Antibody Fv variants against an AsnC/Lrp-family ligand-binding domain

The target was the ligand-binding domain of a bacterial transcription regulator of the AsnC/Lrp family, proteins that commonly adjust gene activity in response to small molecules such as amino acids. The sequence used may be one domain of a longer protein.

Target sequence: MKAYVLIHVRPGSVPEVVRNLRRVGGILEANMTFGPYDVVAVVETTDVNRLGPLVAGEIQPIPGVLDTLTCLVVDPI

The binder was an antibody Fv, a heavy and a light variable domain. Its residues carry the prefixes H: and L:, while residues without a prefix belong to the target. Numbering runs sequentially along each chain, so it will not match standard antibody schemes.

Starting design: VH: DVQLVESGGGLVQPGGSLRLSCTVSGISIKRLDITWVRQAPGKGLEYIGYILALGSTDYADSVKGRFTISKDTSKNTVYLQMNSLRAEDTAVYYCARYDIDTRGLDLWGQGTLVTVSS VL: DIQMTQSPSTLSASVGDRVTITCQSSQNIKGGYRLSWYQQKPGKAPKLLIYWAKLLQSGVPSRFSGSGSGTEFTLTISSLQPDDFATYYCAGGWSPPGSTFGQGTKLEIK

The predicted pose of the binder on its target:
């Protein structure tokens, strides 16, 4: 099951946050974005209950991360 | 099923070089984090280094500068290039999947033996 | 670097016994999220048993349990079975997938 983690980043910290995300195990994509969030990470999990600890334990502690919003990909059928 | 298979082990003289392969089936290595772990005969497990899905690498101090991890996505294979080999590098070498859900090594290959002996 | 110290190095026990193996880390492992336990039989690759210090990997019997926090962690087998005689390793890691293994505990039949 795939999720998009939308990340708000402290001004001036986006390159550092992207670099640090790319050193986190389990990250499939990590890109700077234009829009209401500054970085989007893509992760994949077999259990939705693992997403909270992944985000809180691996992403939120990265210096420069202000907050995150996690969007679960679901099958429309 | 996802499977990891190591190969390329053998006998090599001190100062020599050897390249190990970790061939993956059942999933693309673009989606995997792979860790190398070794075990000297009669000894415990020792972390060697890793390569992440996005390509970042890191190494244990004992092998840094001598070992290099790379991958070839077209062959779905991770490589461990070992240079300047020493007797203390004699071990069974495993590749293993790092799983972010468990934060552990949840899938291991069978291992390949490297013997460094004059 | 985190160092992991396991005790005892060897443990002799009988089928049906309750055994406990201890692992101590040189640094605080917050929440135990990066503390795992592995079982290895001779000639075989290690197998993940416990993750997040206390959660059982799929297919692991409920007689195995993990506990602990901070710097001290334990693996307990509540009633030994013949299949449980093996070597056990704890591992603590930093992000990403680097791990430091304990030196191992060999569990032998008495």
């Amino acid at each position: 099951m795939k999720a998009y983690v939308l990340i708000h980043v402290r001004p001036g910290s986006v390159p550092e946050v992207v670099r640090n995300l790319r050193r986190v195990g389990g990250i499939l994509e990590a890109n700077m974005t234009f829009g209401p969030y500054d970085v989007v990470a893509v992760v994949e999990t077999t259990d939705v209950n693992r997403l909270g600890p992944l985000v809180a334990g691996e992403i939120q502690p990265i210096p420069g991360v202000l907050d995150t919003l996690t969007c679960l990909v679901v099958d429309p059928i | 099923d996802v499977q990891l298979v190591e190969s390329g082990g053998g006998l090599v003289q001190p100062g020599g070089s050897l390249r190990l392969s970790c061939t993956v089936s059942g999933i693309s290595i673009k989606r995997l984090d792979i860790t190398w772990v070794r075990q000297a005969p009669g000894k415990g497990l020792e972390y060697i280094g890793y390569i992440l899905a996005l390509g970042s690498t890191d190494y244990a101090d004992s092998v840094k500068g001598r070992f290099t991890i790379s991958k070839d996505t077209s062959k779905n294979t991770v490589y461990l290039q070992m240079n300047s080999l020493r007797a203390e590098d004699t071990a069974v070498y495993y590749c293993a999947r790092y799983d972010i859900d468990t934060r552990g090594l949840d899938l291991w290959g069978q291992g390949t033996l490297v013997t460094v002996s004059s | 670097d985190i160092q992991m110290t396991q005790s005892p190095s060897t443990l002799s026990a009988s089928v049906g016994d309750r055994v406990t193996i201890t692992c101590q880390s040189s640094q605080n492992i917050k929440g135990g999220y990066r503390l795992s336990w592995y079982q290895q039989k001779p000639g075989k690759a290690p197998k993940l048993l416990i993750y997040w210090a206390k959660l059982l990997q799929s297919g692991v019997p409920s007689r195995f349990s993990g506990s602990g926090s901070g710097t001290e962690f334990t693996l307990t087998i509540s009633s030994l079975q013949p299949d449980d005689f093996a070597t056990y390793y704890c591992a603590g890691g930093w992000s990403p997938p680097g791990s430091t293994f304990g030196q191992g505990t060999k569990l032998e039949i008495k």

The site combined several kinds of surface. R22, R23 and R50 supplied positive charge, and E29, E44 and E58 negative charge. Between them lay the small G25 and G26 and the nonpolar V24, I27, L28, P53 and L54. Both the structures and the verdicts on whether a change strengthened, weakened or kept binding came from computation, not from experiment. Each variant was built on the running best and compared with it.

1. H:L52D + L:W52E was strongly disfavored by the calculation, and the starting design remained the running best. H:L52, in CDR-H2, had packed against target R23 and G25. L:W52, in CDR-L2, had covered target R50 and P53. The model found no trustworthy placement for the variant, so its new contacts could not be read. Both substitutions gave up nonpolar surface for a charged group, which may have cost more than any attraction to the nearby arginines returned. The pair was not separated.

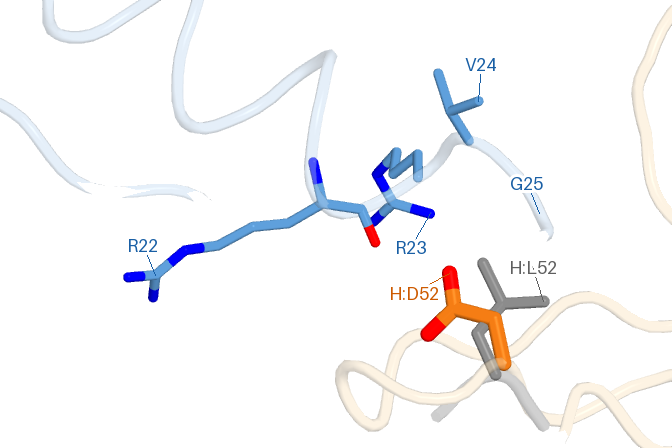
H:L52D laid onto the earlier design's pose near target R22, R23, V24 and G25, with the old side chain gray, the new one orange and the target's residues blue. Each close-up shows one of several predicted models, with close polar atoms joined by dashes; the description keeps to bonds found in a majority of the models.

2. H:S56E + H:D101Y + L:S95I was much less likely to bind, by the model, so the starting design stayed in place. H:S56, in CDR-H2, had hydrogen-bonded to the backbone of target R22. H:D101, in CDR-H3, had hydrogen-bonded to T45 and T46 and packed on T45 and R50. L:S95, in CDR-L3, had no steady target contact. No reliable complex emerged for the variant. Tyrosine at H:101 was bulkier and lacked aspartate's negative charge, a plausible handicap beside R50, but three substitutions arrived together and none could be singled out.

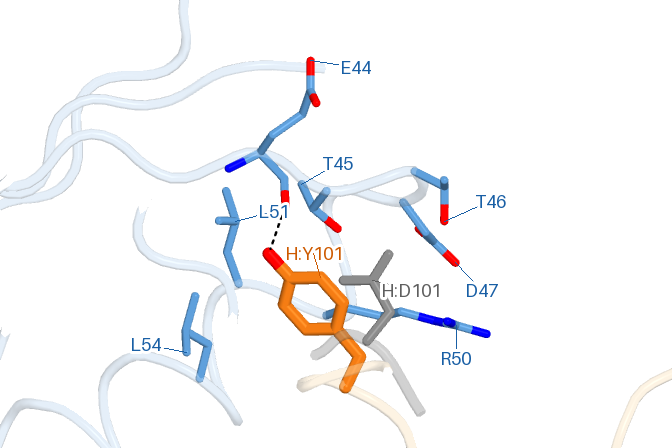
H:D101Y near target T45, T46, D47 and R50.

3. H:A53I + L:G31N was favored by the calculation, and both substitutions were carried into the running best. H:A53, in CDR-H2, had only grazed target I27 and L28. The isoleucine packed firmly on L28 and also on G26. Its larger nonpolar side chain probably suited this part of the surface better than alanine's single methyl group. L:G31, in CDR-L1, had no steady target contact before or after becoming asparagine, so its share was unclear. Elsewhere, H:D101 lost its hydrogen bond to T45.

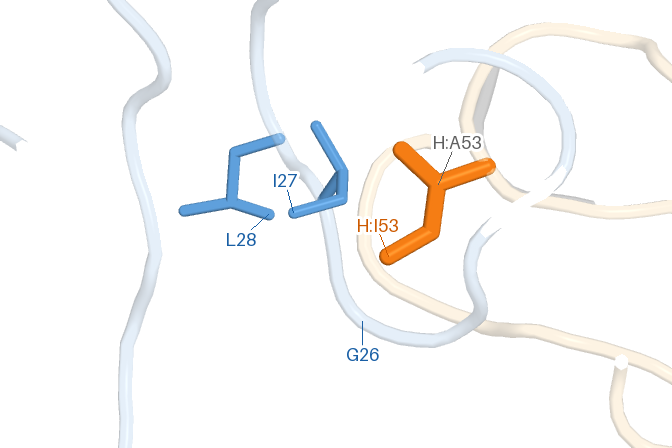
H:A53I near target G26, I27 and L28.

4. H:I53R + L:W94Q was less likely to bind, by the model, and the running best kept H:I53 and L:W94. The new arginine still packed on target G26 and L28, added I27, and formed a salt bridge with E44. H:I100 also gained packing on G25. L:94, in CDR-L3, had no steady contact with either side chain. On contacts alone the variant looked richer, so they did not explain the result. An added salt bridge was evidently no guarantee of a better prediction.

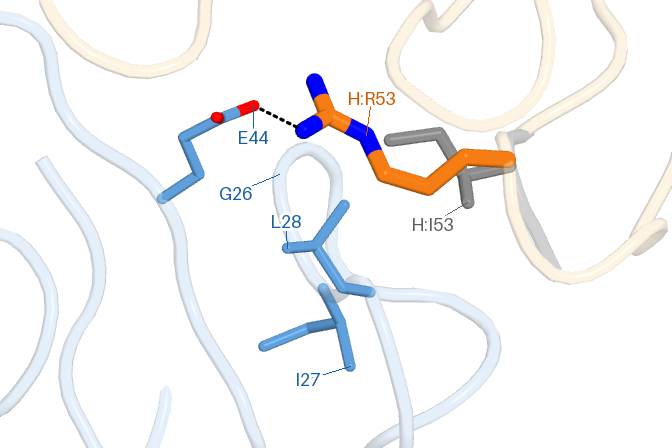
H:I53R near target G26, I27, L28 and E44.

5. H:D33Y + H:Y98T was heavily disfavored by the calculation, leaving the running best unchanged. H:D33, in CDR-H1, had packed on target G25 and hydrogen-bonded to the backbone of G26. H:Y98, in CDR-H3, had also packed on G25. With both replaced, the model gave no dependable arrangement of the two proteins. The much larger tyrosine at H:33 may have crowded these small glycines, while threonine at H:98 gave up an aromatic ring. The trial could not tell which change mattered more.

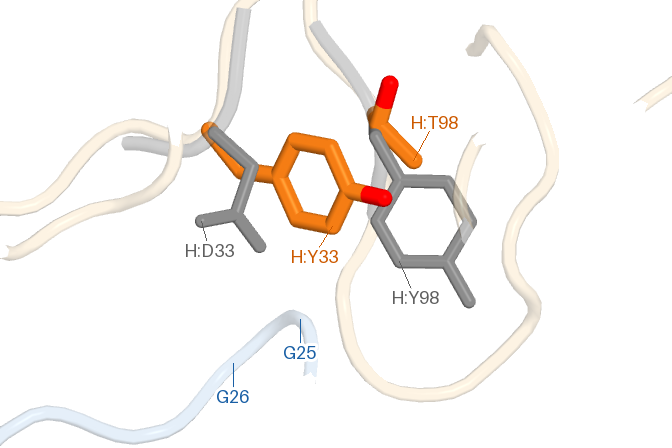
H:D33Y and H:Y98T laid onto the earlier design's pose near target G25 and G26.

6. H:S56E + L:Y33L was more likely to bind, by the model, and both substitutions joined the running best. In CDR-H2, H:S56 had hydrogen-bonded to the backbone of target R22 and packed on R23. The glutamate kept the packing on R23 and added a salt bridge with it, a natural match of opposite charges. L:33, in CDR-L1, made no steady contact before or after. There were shifts nearby too: the backbone of H:L54 gained a hydrogen bond to R22 and H:I100 regained packing on G25, while H:L52 lost its packing on G25. H:S56E had appeared earlier in a losing combination, so its neighbors in that set may have been the problem.

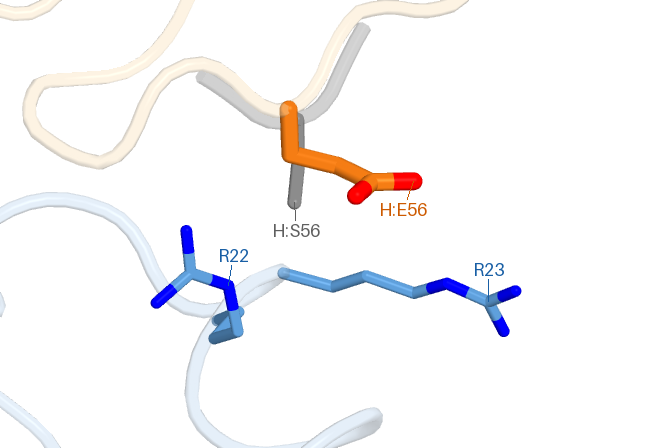
H:S56E near target R22 and R23.

7. H:E56I + L:Y51T was disfavored by the calculation, and the running best kept H:E56 and L:Y51. Isoleucine still packed on target R23 but could not form the salt bridge. L:Y51, a framework residue, had packed on and hydrogen-bonded to R50, and the threonine reached nothing steadily. Losing favorable partners for two target arginines is a likely reason for the decline, though the losses were not tested apart. H:L54 also lost its backbone hydrogen bond to R22 and its packing on E29. H:D101 gained a hydrogen bond to T45 but no longer packed on T46.

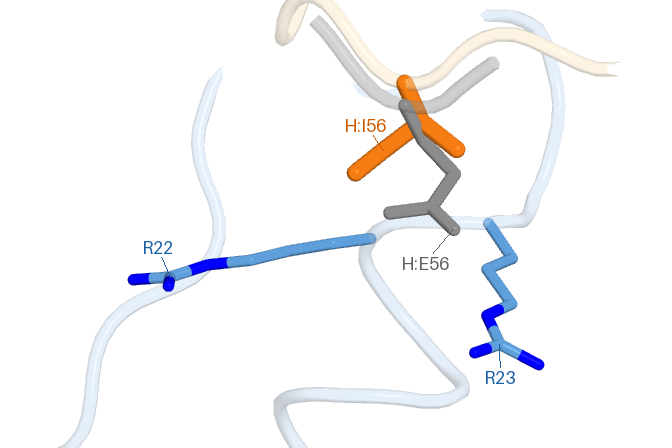
H:E56I near target R22 and R23.

8. H:I53E + H:I100D was far less likely to bind, by the model, so neither substitution was kept. H:I53 had packed on target G26, I27 and L28. H:I100, in CDR-H3, had packed on G25, G26, L54 and E58. No credible pose was returned for the variant. Both changes put a negative charge where a nonpolar side chain had been, a probable mismatch with the nonpolar residues there. The result did not show how much each contributed.

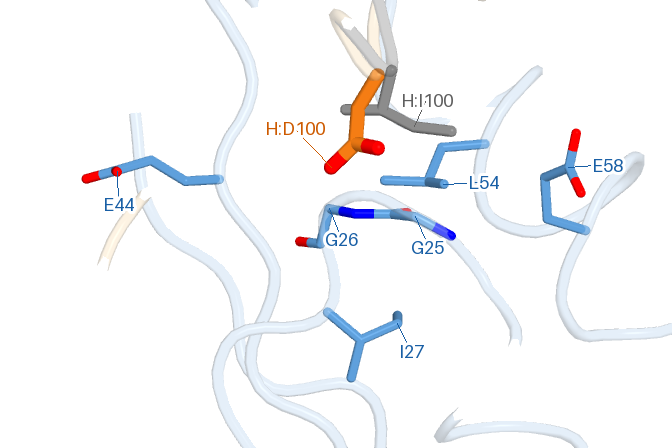
H:I100D laid onto the earlier design's pose near target G25, G26, I27, E44, L54 and E58.

9. H:I53E + H:L54R was strongly disfavored by the calculation, and the running best retained both nonpolar residues. H:L54, in CDR-H2, had packed on target R22, I27, L28 and E29, while its backbone hydrogen-bonded to R22. H:I53 had covered G26, I27 and L28 beside it. The model could not place the variant with confidence. Two adjacent nonpolar side chains had become charged, which probably suited I27 and L28 poorly. Glutamate at H:53 had now failed twice, each time with a partner.

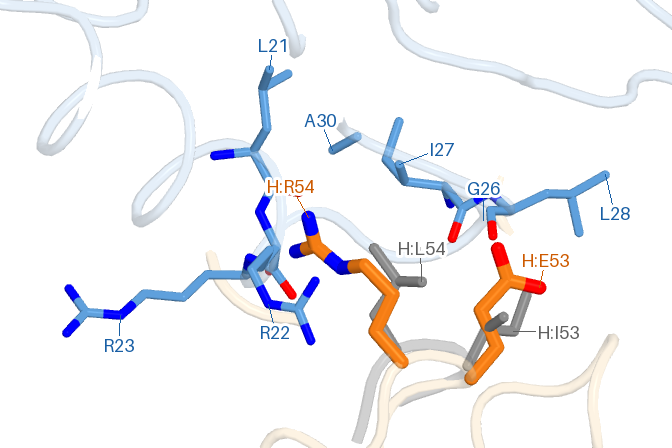
H:I53E and H:L54R laid onto the earlier design's pose near target R22, G26, I27 and L28.

10. H:I53P + H:E56D was much less likely to bind, by the model, and was set aside. The isoleucine had packed on target G26, I27 and L28, and the glutamate had paired with R23. Again the calculation gave no placement to rely on. Aspartate kept the negative charge at H:56 but is shorter than glutamate, while proline is smaller and more rigid than isoleucine. Either difference could have hurt, and this pair did not separate them.

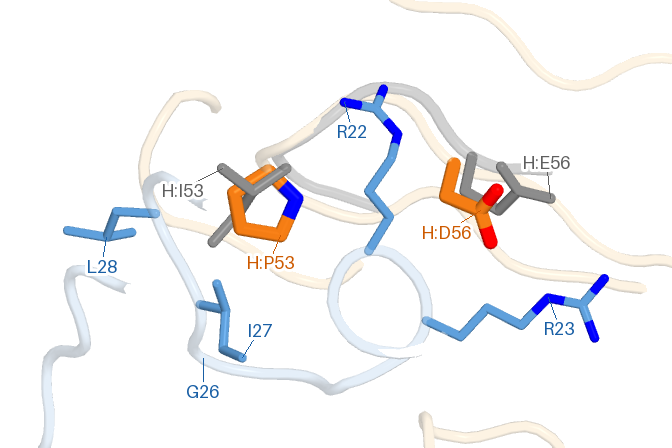
H:I53P and H:E56D near target R22, R23, G26, I27 and L28.

11. H:Y98F + L:W94L + L:G98I was favored by the calculation, and all three substitutions entered the running best. H:Y98 had packed on target G25, whereas the phenylalanine only skimmed V24 and G25. L:94 and L:98, both in CDR-L3, had no steady contact before or after. The gains appeared elsewhere in the heavy chain: H:L52 packed on G25, H:E56 packed on R22, and the backbone of H:T57 hydrogen-bonded to R23. Phenylalanine preserved the aromatic ring at H:98, but the direct contacts there did not account for the improvement.

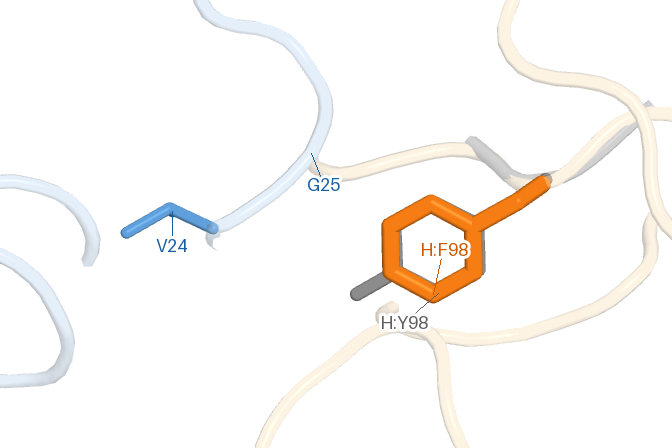
H:Y98F near target V24 and G25.

12. H:G55D + L:Y51D was more likely to bind, by the model, and both substitutions were carried forward. L:Y51 had packed on and hydrogen-bonded to target R50. The aspartate replaced those contacts with a salt bridge, a sensible pairing of opposite charges. H:55, in CDR-H2, had no steady target contact either way, so its effect was unresolved. Around them, H:F98 gained packing on G25, H:I100 exchanged G25 for V43, and H:D101 gained a hydrogen bond to T45 while losing its packing on T46. H:L52 let go of G25.

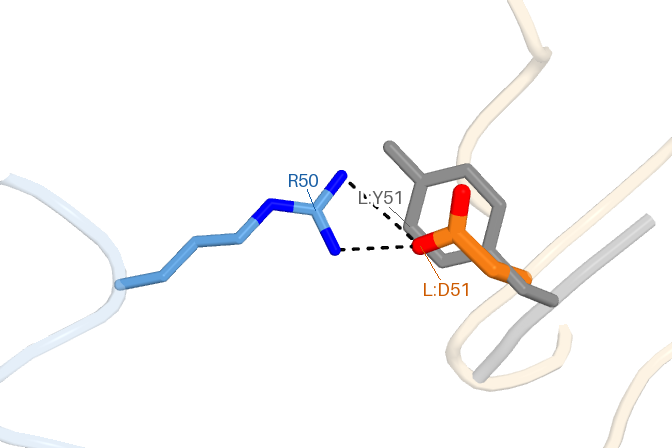
L:Y51D near target R50.

13. H:R31Y + H:L54Y was disfavored by the calculation, and the running best kept H:R31 and H:L54. H:R31, in CDR-H1, had formed a salt bridge with target E44, while tyrosine merely brushed L28. At H:54, tyrosine still packed on R22 and E29 and hydrogen-bonded to the backbone of A30, but it lost the packing on I27 and L28 and the backbone hydrogen bond to R22. H:E56 also lost its salt bridge with R22, and L:P96 its packing on E58, though H:D101 gained packing on R50. The missing charge pair with E44 may have contributed, but the two substitutions could not be judged separately.

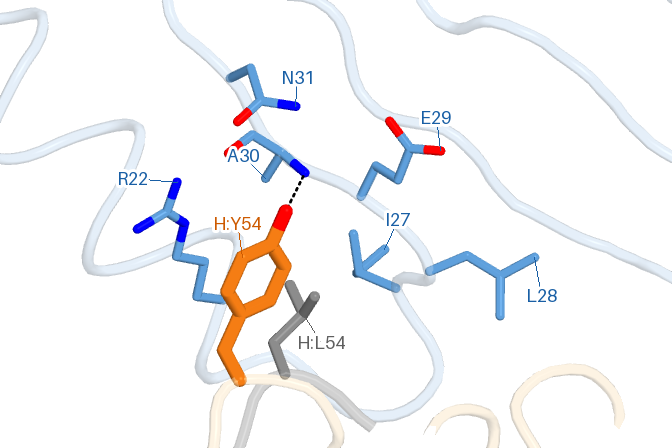
H:L54Y near target R22, I27, L28, E29, A30 and N31.

14. H:I53P + L:P97A was far less likely to bind, by the model, so both original residues stayed. This time the complex could be read. Proline still packed on target L28 but lost G26, consistent with its smaller nonpolar surface. L:P97, in CDR-L3, had lightly touched R23 and V24, and alanine made no steady contact. H:R103, in CDR-H3, lost its hydrogen bonds to the backbones of V24 and G25, and L:P96 no longer packed on E58. The damage thus extended well beyond the altered residues.

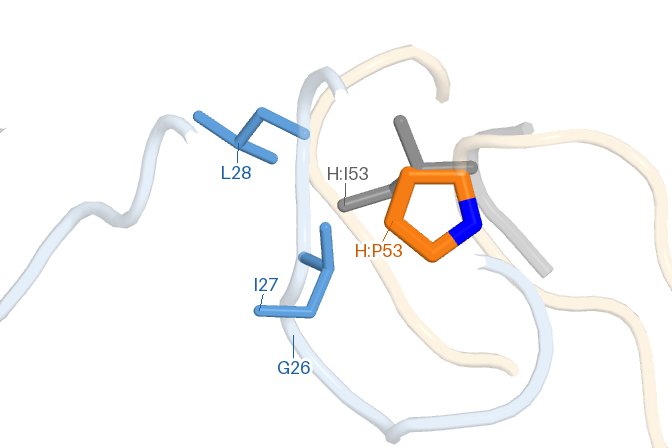
H:I53P near target G26, I27 and L28.

15. H:R31Y + H:D33N was heavily disfavored by the calculation, and the running best stood. H:R31 had paired with target E44, while H:D33 had packed on G25 and hydrogen-bonded to the backbone of G26. The model offered no reliable pose for the variant. Asparagine is close to aspartate in size but uncharged, so both substitutions removed a charge from CDR-H1, a possible reason for the large drop. H:R31Y had fared less badly beside H:L54Y, which hints that H:D33N added to the harm.

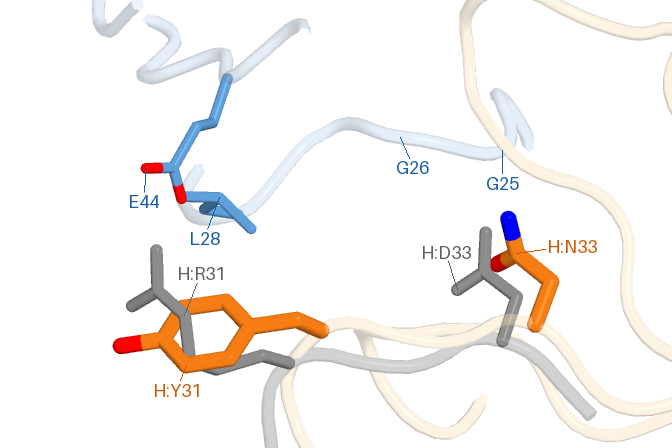
H:R31Y and H:D33N near target G25, G26, L28 and E44.

16. H:I53P + H:E56D + H:T102S was much less likely to bind, by the model, and nothing was carried forward. H:I53 had packed on target G26 and L28. H:E56 had packed on and formed salt bridges with both R22 and R23, and H:T102, in CDR-H3, had only grazed R50. No pose could be trusted. The first two substitutions had already failed together on an earlier running best, and they failed again here. Proline's smaller, more rigid side chain remained a plausible weakness, but the blame could not be divided.

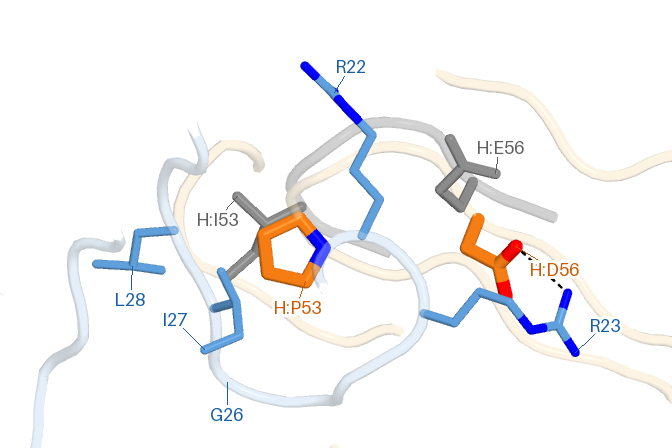
H:I53P and H:E56D near target R22, R23, G26, I27 and L28.

17. L:G93R + L:S99F was favored by the calculation, and both substitutions were adopted. L:G93, in CDR-L3, had made no steady target contact. The arginine formed a salt bridge with target E58, a fitting match of opposite charges. L:99 had no steady contact before or after. L:R34 gained a hydrogen bond to the backbone of G57, and L:W52 packed on R50. Against that, H:Y50 lost a hydrogen bond to R23, L:L33 its packing on G57, and L:P96 its packing on V24.

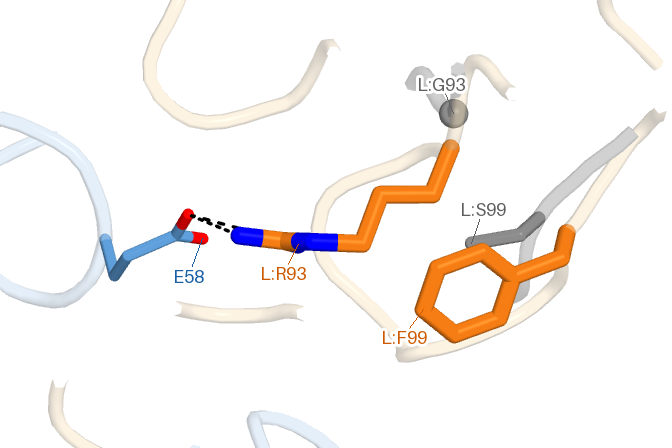
L:G93R and L:S99F near target E58.

This last variant was the overall best, and the calculation placed it far ahead of the starting design. It combined H:A53I, H:G55D, H:S56E and H:Y98F with L:G31N, L:Y33L, L:Y51D, L:G93R, L:W94L, L:G98I and L:S99F.

Final design: VH: DVQLVESGGGLVQPGGSLRLSCTVSGISIKRLDITWVRQAPGKGLEYIGYILILDETDYADSVKGRFTISKDTSKNTVYLQMNSLRAEDTAVYYCARFDIDTRGLDLWGQGTLVTVSS VL: DIQMTQSPSTLSASVGDRVTITCQSSQNIKNGLRLSWYQQKPGKAPKLLIDWAKLLQSGVPSRFSGSGSGTEFTLTISSLQPDDFATYYCAGRLSPPIFTFGQGTKLEIK

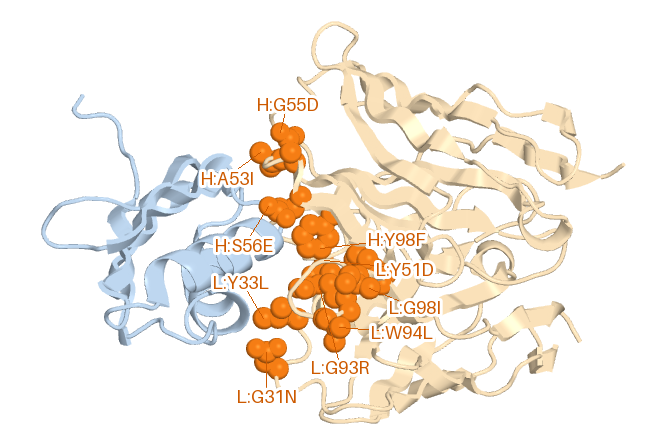
The whole final complex, with the target pale blue, the binder pale orange and the side chains that differ from the start shown as orange spheres.

What this target wants from a binder, according to the predictions, is a nonpolar center with well-placed charges around it. In CDR-H2, H:53 favors isoleucine against G26, I27 and L28. Arginine, glutamate and proline there all appeared in losing variants, though always with other substitutions. Leucine at H:54 is the favored neighbor, and H:L52 and H:I100 also supply nonpolar contact. Acidic replacements at those last two positions are best avoided, with the caution that each was tested only in a pair.

The target's arginines favor acidic partners: glutamate at H:56 for R22 and R23, and aspartate at L:51 for R50. Shortening H:E56 to aspartate never succeeded, but it was always accompanied by H:I53P. The target's glutamates favor basic partners: H:R31 for E44, and L:R93 for E58, alongside H:R103 and L:R34, which were never varied. Charge helps only in the right place, as the arginine at H:53 showed.

Near G25 and G26, the predictions favor keeping aspartate at H:33 and an aromatic residue at H:98, with phenylalanine present in the best design. H:D101 is worth keeping for its contacts with T45 and T46, although its only replacement was tested in a group of three. Several light-chain changes and H:G55D came along in favored variants without touching the target steadily, so their value remains open.